The target was a YCII-related domain-containing protein from the Terrabacteria group.

Target sequence: MALFAVAITFVEDEERRLKVRPTHREYLQTLLDAGKLHESGPYTDDSGALLIYDAENEAEVKEIVANDPYTAGGVIGDTTIKEWNVVFSRMKG

Starting nanobody (numbered sequentially, like the target): QVQLVESGGGLVQAGGSLRLSCAASGSISSKGFTGWYRQAPGKQRELVAAILTSGIPFYADSVKGRFTLSRDNAKNTVYLQMNSLKPEDTAVYYCNVHAYYSYWGQGTQVTVSS

Backbone model:
């Protein structure tokens, strides 16, 4: 098990993002149910989102991102993937 | 228009096997993220298994080691091989595809008698 922090930015097309967002959230719900999503949410300024994935390696994370409806919908600007070592946490998991 | 058609359900004795199929028709790509969910009477719908377009599968803990997902891109179909079936696997099984939109099939009944 390893945790990966994925930071994305949104393109300037809120209408398209909101149209795709229900499908994106259903996808994330499936990943959450499968133990592949730790947590996620958009930044409060709506510029992007942080997604924490539970995956074997970065290659799996790239495939998870590639299958995200946001990717197919063309609403993602930049993507950063970093393996993350949690040192402090209030969440038990 | 896009349709998902599940097949392969039925009645089976405990310990038996079934293979479910989810075939996509219409304009959606069989390359979308595909999941299987199930809903037993009086219960909420729950994930069974899902498969990325790359072929990487994910399984619920309750079915790991007994169920296997695979996809046949030539037939635009995802298969769920269910082995060592138990009465608690009795449910309606639905396939779901996430592409630009989310698509759901109408479901196929699986009944496992003891």
């Amino acid at each position: 098990m390893a945790l990966f922090a994925v930071a994305i930015t949104f393109v300037e097309d809120e209408e398209r993002r909101l149209k795709v967002r229900p499908t994106h959230r259903e996808y994330l719900q499936t990943l959450l149910d499968a133990g592949k999503l730790h947590e996620s949410g958009p930044y409060t300024d709506d510029s992007g989102a942080l997604l924490i994935y539970d995956a074997e390696n970065e290659a799996e994370v790239k495939e998870i991102v590639a299958n995200d409806p946001y990717t197919a919908g063309g609403v993602i600007g930049d993507t950063t993937i970093k393996e993350w070592n949690v040192v402090f946490s209030r969440m038990k998991g | 228009q896009v349709q998902l058609v599940e097949s392969g359900g039925g009645l089976v004795q405990a310990g038996g096997s079934l293979r479910l199929s989810c075939a996509a028709s219409g304009s959606i790509s069989s390359k979308g993220f595909t999941g299987w969910y199930r809903q037993a009477p009086g219960k909420q719908r729950e994930l069974v298994a899902a498969i990325l377009t790359s072929g990487i599968p994910f399984y619920a803990d309750s079915v790991k080691g007994r169920f296997t997902l695979s996809r046949d891109n030539a037939k635009n179909t995802v298969y769920l091989q269910m082995n060592s079936l138990k009465p608690e696997d009795t449910a309606v099984y639905y396939c779901n595809v996430h592409a630009y939109y989310s698509y759901w099939g109408q479901g196929t009944q699986v009944t496992v008698s003891s």

All structures and binding outcomes here were computed predictions, and none came from an experiment.

## Step 1: Phe33Met

With Phe33Met in the binder's CDR1, computed binding went up sharply. Phenylalanine had rested against the target's Tyr27, Thr30 and Asn67. Methionine stayed against Tyr27 and Thr30 and met Asn67 through a backbone hydrogen bond, perhaps because a flexible chain fitted this helical surface more easily than a rigid ring. The variant became the current lead.

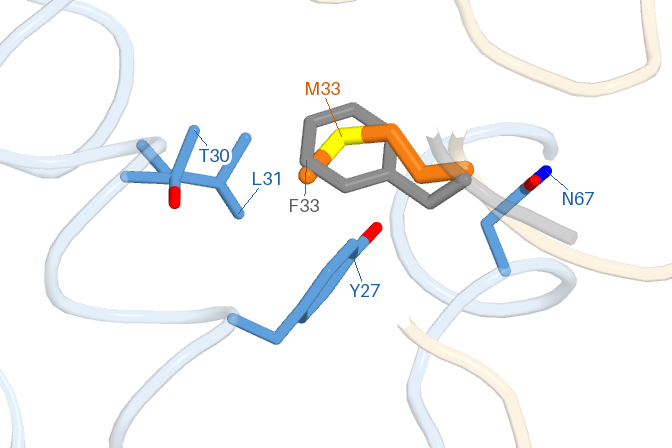
Phe33Met beside target Tyr27, Thr30, Leu31 and Asn67, with the old side chain gray, the new one orange and target residues blue. Each close-up shows one of several predicted models, with close polar atoms joined by dashes; the text goes by what most predictions agree on, which may be fewer bonds.

## Step 2: Ser102Gly

Ser102Gly, in CDR3, underperformed the current lead in silico by a wide margin and was dropped. Serine had hydrogen-bonded to the target's Glu26, whereas the variant could not be placed reliably on the target. The missing hydroxyl or a looser loop may have been responsible.

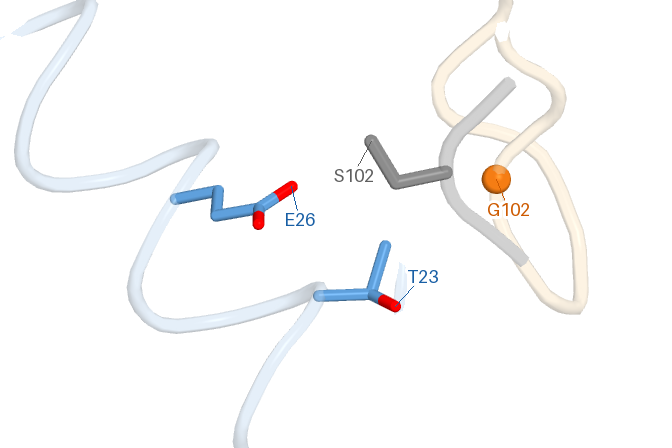
Ser102Gly with target Thr23 and Glu26.

## Step 3: His98Leu

The CDR3 change His98Leu outperformed the current lead in silico and was carried forward. Both side chains lay against the target's Glu26 and Tyr27, so the gain involved no new partner. Nonpolar leucine may have suited the tyrosine ring better than polar histidine did.

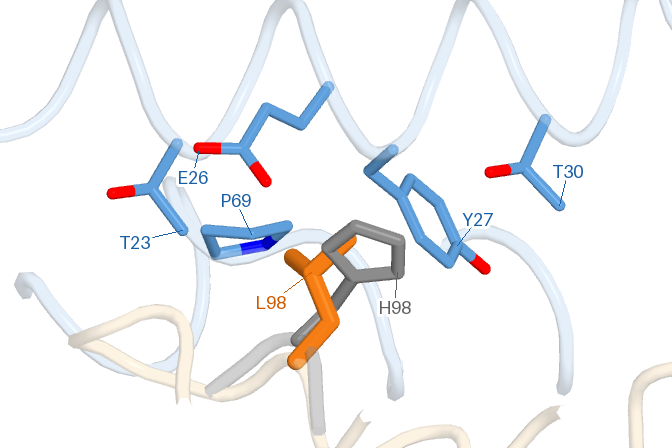
His98Leu among target Thr23, Glu26, Tyr27, Thr30 and Pro69.

## Step 4: Tyr101Ile

Tyr101Ile left computed binding about level and was not kept. This CDR3 tyrosine had only grazed the target's Lys19 and Thr23, and isoleucine grazed Thr23 alone. The binder's neighbouring Tyr100 lost contact with target Val20, at no evident cost.

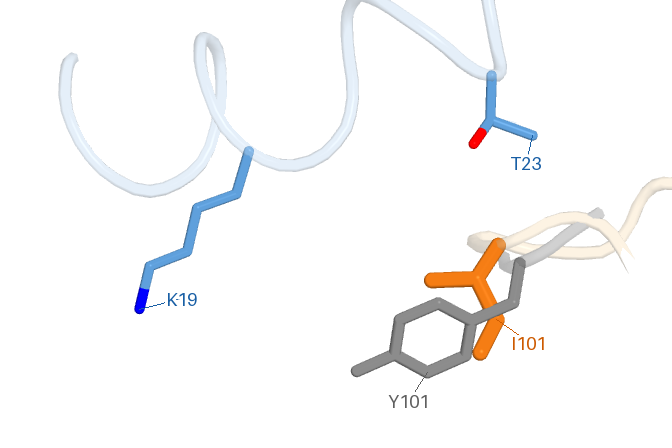
Tyr101Ile near target Lys19 and Thr23.

## Step 5: Ala99Thr

After Ala99Thr, also in CDR3, computed binding was essentially unchanged, and alanine stayed. Either residue merely brushed the target's Thr23 and Pro69, which suggested that the added bulk and hydroxyl found little to engage.

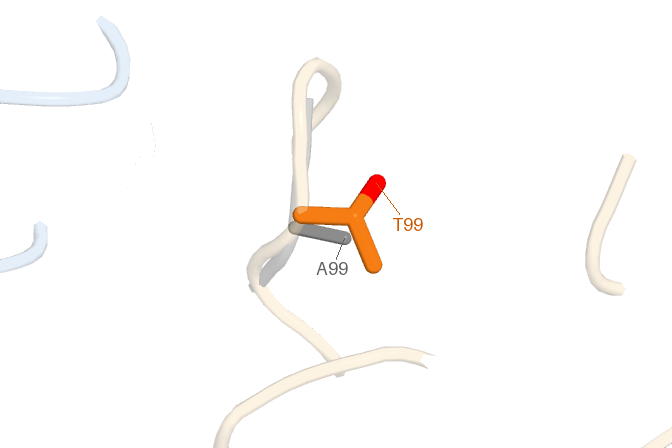
Ala99Thr, with no target residue close enough to be drawn.

## Step 6: Thr53Gly

Computed binding went down steeply with Thr53Gly in CDR2, so threonine was retained. It had held the target's Asn67 through packing and through hydrogen bonds from both backbone and side chain. Glycine preserved only the backbone bond, implying that the side chain supplied much of the grip.

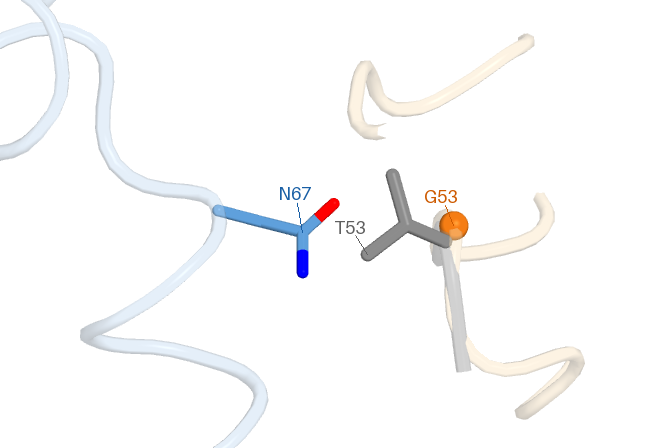
Thr53Gly beside target Asn67.

## Step 7: Tyr100Ser

Tyr100Ser in CDR3 performed on a par with the current lead in silico and was not adopted. Tyrosine had contacted the target's Val20 and Gly73 and formed a backbone hydrogen bond to Thr23, while serine lay against Ala72 instead. The ring appeared dispensable, although the contacts did not explain why so much could be lost without penalty.

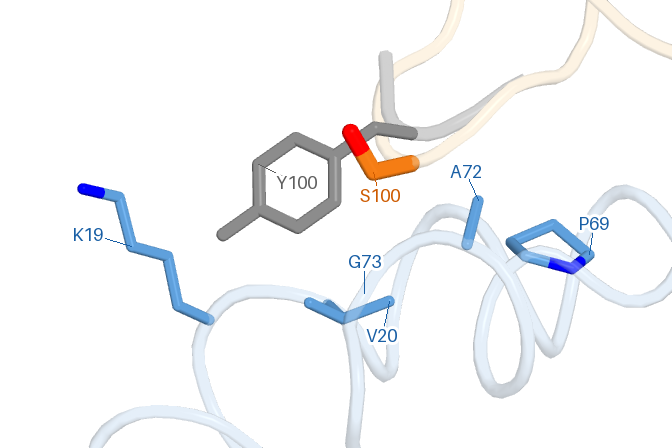
Tyr100Ser with target Lys19, Val20, Pro69, Ala72 and Gly73.

## Step 8: Leu52Phe

The CDR2 change Leu52Phe made little difference to computed binding, and leucine remained. Phenylalanine covered the same target residues, Glu63, Ile64 and Asn67. Around it, gains and losses may have balanced: binder Ser54 traded packing for a hydrogen bond with target Glu63, and binder Phe58 reached Thr30, while binder Leu47 and Ile56 lost the target's Asp33 and Glu60, respectively.

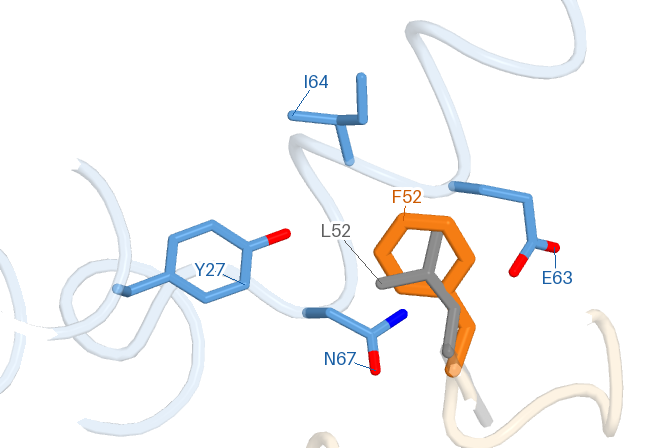
Leu52Phe among target Tyr27, Glu63, Ile64 and Asn67.

## Step 9: Leu52Met

Leu52Met underperformed in silico and was set aside. Methionine kept the target's Ile64 and Asn67 but not Glu63. The surrounding shifts resembled those with phenylalanine, except that binder Ile56 also lost Glu63. Since leucine and phenylalanine had both covered that glutamate, thinner packing there was a plausible cause.

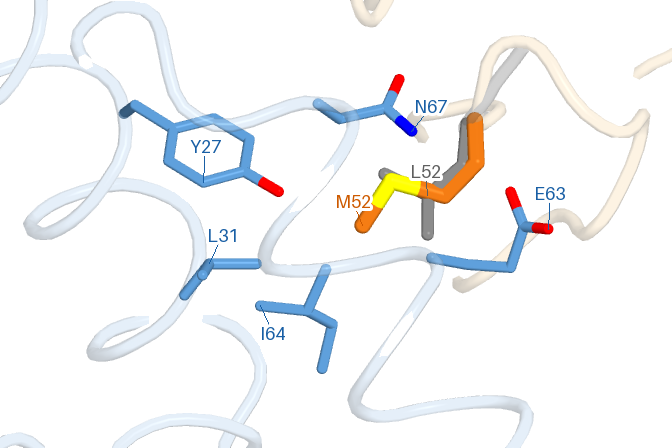
Leu52Met among target Tyr27, Leu31, Glu63, Ile64 and Asn67.

## Step 10: Leu52Ile and Leu98Lys

When Leu52Ile and Leu98Lys were combined, computed binding went down, and neither was kept. Isoleucine retained the target's Glu63 and Asn67 but lost Ile64. Lysine lay against target Glu26 and Tyr27 as leucine had, with no salt bridge to repay the likely cost of burying a charge. Either change could have caused the decline.

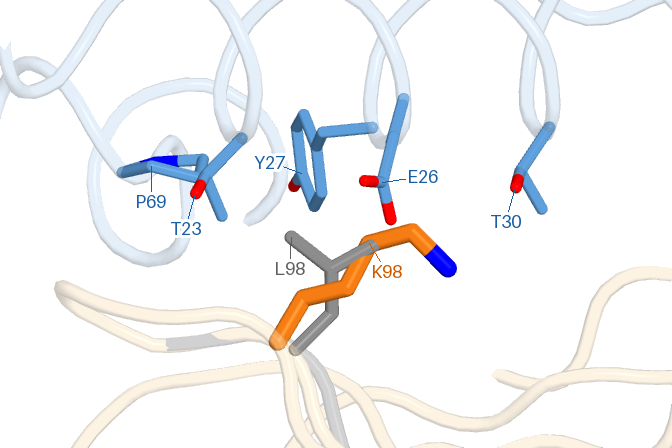
Leu98Lys among target Thr23, Glu26, Tyr27, Thr30 and Pro69.

## Step 11: Phe58Gln

The current lead outperformed Phe58Gln in silico and stayed in place. This CDR2 ring had spanned the target's Leu31, Ala34, Lys36 and Ile64, whereas glutamine reached only Lys36. A polar amide was probably a poor cover for this largely hydrophobic patch.

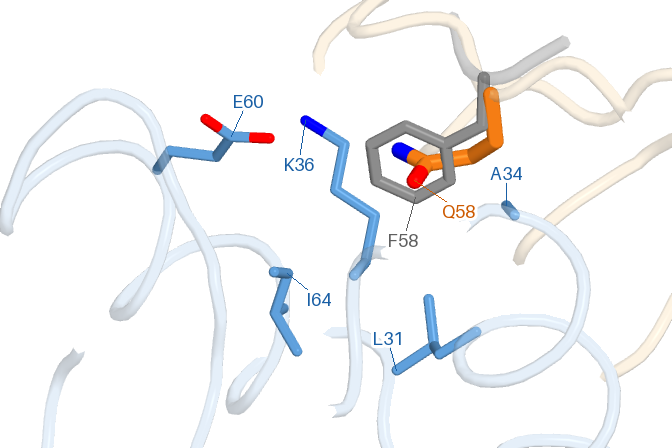
Phe58Gln with target Leu31, Ala34, Lys36, Glu60 and Ile64.

## Step 12: Gly32Glu and Met33Phe

Together, Gly32Glu and Met33Phe in CDR1 sent computed binding far down and were discarded. Glycine had lightly touched the target's Asn67, and glutamate found no stable partner. Phenylalanine, like methionine, lay against target Tyr27 and Thr30. Undoing the first step probably contributed, but the glutamate's share could not be separated.

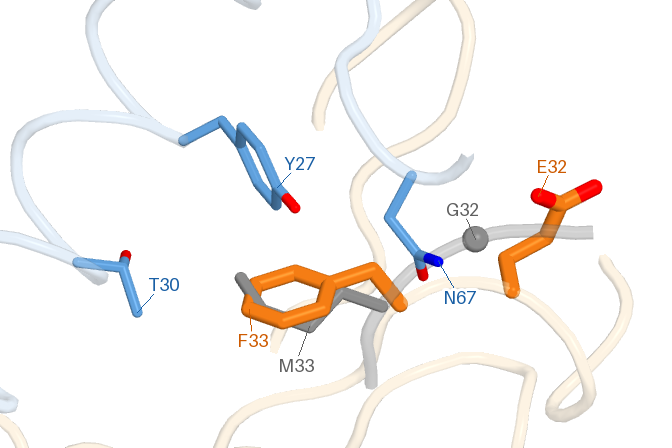
Met33Phe and Gly32Glu with target Tyr27, Thr30 and Asn67.

## Step 13: Leu98Met

Leu98Met roughly matched the current lead in silico, and leucine was retained. Methionine made the same contacts with the target's Glu26 and Tyr27, consistent with a site that accepted nonpolar chains of similar size.

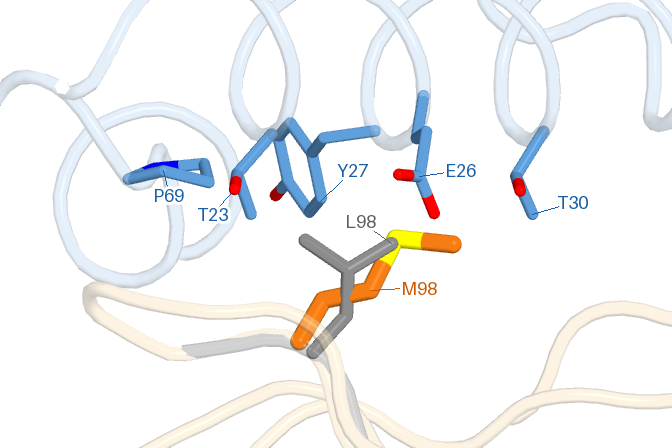
Leu98Met among target Thr23, Glu26, Tyr27, Thr30 and Pro69.

## Step 14: Leu98Pro

With Leu98Pro, computed binding went down drastically, and the change was abandoned. Leucine had rested on the target's Glu26 and Tyr27, but the variant yielded no dependable binding arrangement. Although nonpolar, proline restricts the backbone and lacks an amide hydrogen, so it may have distorted CDR3.

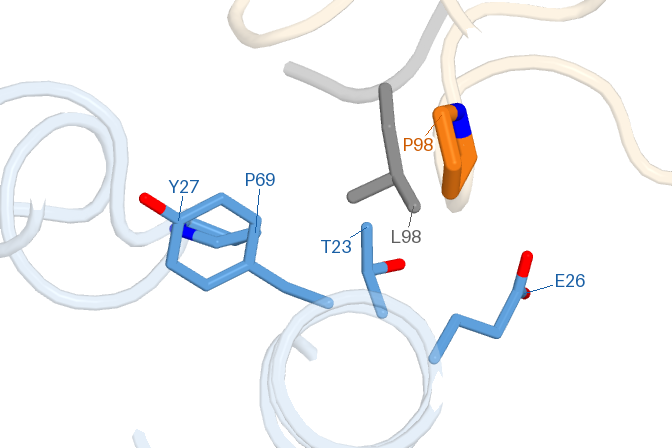
Leu98Pro, laid onto the earlier design's pose, with target Thr23, Glu26, Tyr27 and Pro69.

## Step 15: Ile56Arg and Tyr100Ile

Ile56Arg in CDR2 and Tyr100Ile in CDR3 jointly outperformed the current lead in silico, and the variant took its place. Ile56 had simply lain against the target's Glu60 and Glu63, whereas arginine formed salt bridges with both and with Glu56 in a target loop. Ile100 kept tyrosine's contacts with target Val20, Gly73 and Thr23 and added Ala72. Binder Ser54 also gained a hydrogen bond to Glu63. Charge pairing was an attractive explanation, but this step could not apportion the credit.

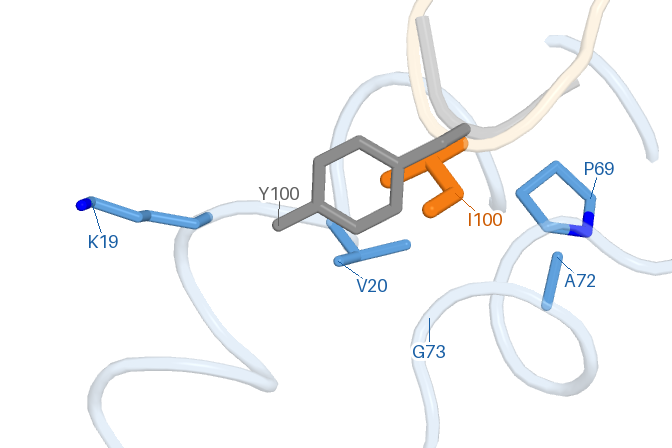
Tyr100Ile with target Lys19, Val20, Pro69, Ala72 and Gly73.

## Step 16: Arg56Gln

Computed binding went down with Arg56Gln, so arginine stayed. Glutamine hydrogen-bonded to and rested on the target's Glu60, but the salt bridges vanished. Binder Leu52 and Phe58 also lost target Ile64, although Phe58 gained Ala34 and framework Tyr37 gained packing with Thr30. The result supported a role for positive charge beside the glutamate cluster.

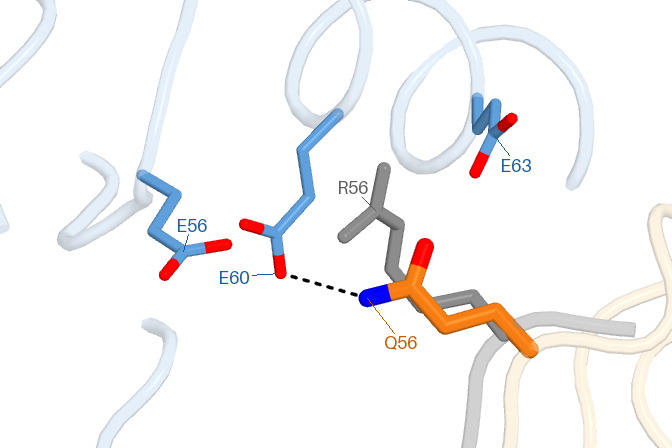
Binder Arg56Gln facing target Glu56, Glu60 and Glu63.

## Step 17: Ser54Ile

Ser54Ile, in CDR2, underperformed the current lead in silico and was not taken forward. Isoleucine still touched the target's Glu63 but could not supply serine's hydrogen bond, and binder Arg56 lost its salt bridges to Glu60 and Glu63. New packing elsewhere, on target Tyr27, Ala34 and Lys19, apparently did not compensate for the disturbed polar network.

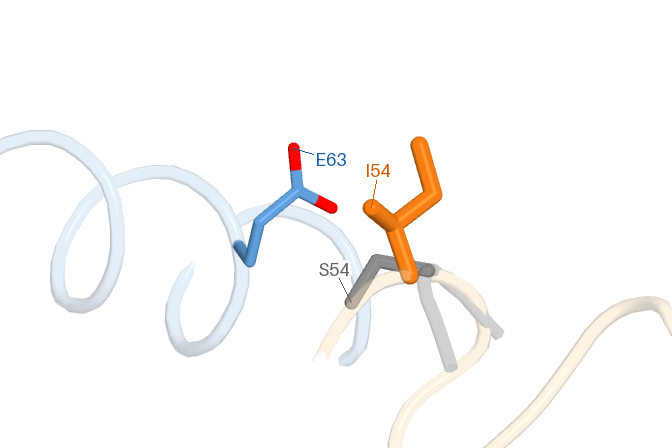
Ser54Ile beside target Glu63.

## Step 18: Arg56Gln and Tyr101Phe

Pairing Arg56Gln with Tyr101Phe brought computed binding down, and both were left out. Glutamine again exchanged the salt bridges for a hydrogen bond to target Glu60, while phenylalanine, like tyrosine, only skimmed target Lys19 and Thr23. Binder Ser54 lost its bond to Glu63, and Leu52 and Phe58 lost target Ile64, despite gains at Ala34 and Thr23. Because Arg56Gln had underperformed alone, it was the likelier cause.

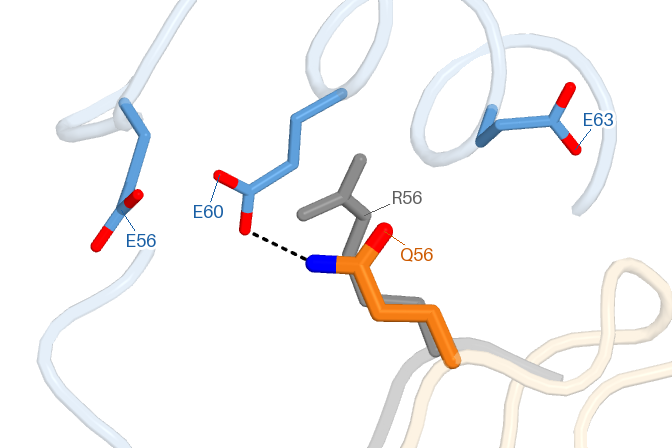
Binder Arg56Gln with target Glu56, Glu60 and Glu63.

## The final design and the target's preferences

The best design overall carried Phe33Met, Ile56Arg, His98Leu and Tyr100Ile, and it far outperformed the starting nanobody in silico, with a confidently predicted interface.

Final sequence: QVQLVESGGGLVQAGGSLRLSCAASGSISSKGMTGWYRQAPGKQRELVAAILTSGRPFYADSVKGRFTLSRDNAKNTVYLQMNSLKPEDTAVYYCNVLAIYSYWGQGTQVTVSS

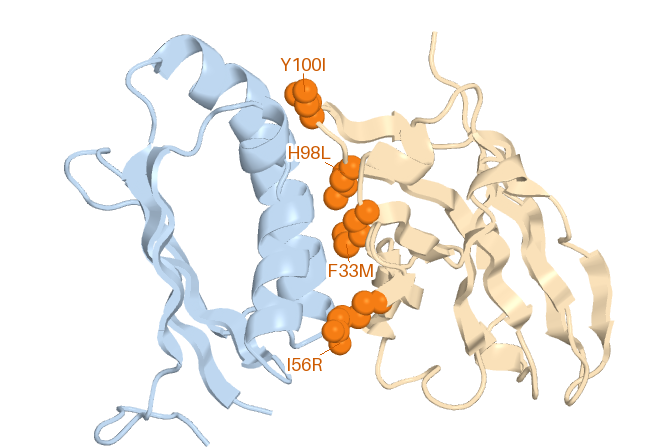
The final complex, with the target pale blue, the binder pale orange and side chains that differ from the start as orange spheres.

On this mostly helical surface, the predictions favored nonpolar side chains around the target's Tyr27: methionine at binder position 33, and leucine or methionine at 98. They also favored leucine or phenylalanine at 52 and phenylalanine at 58, near target Ile64. Framework Tyr37 and Leu47 contacted target Thr30 but were never varied.

Among polar contacts, the predictions favored binder Thr53 against target Asn67, Ser102 against Glu26, and Ser54 with Arg56 at the glutamate cluster. Binder positions 99 to 101 tolerated the substitutions tried. The changes to avoid, by the same predictions, were glycine at 53 or 102, proline at 98, a return to phenylalanine at 33, methionine at 52, isoleucine at 54, and glutamine at 56 or 58.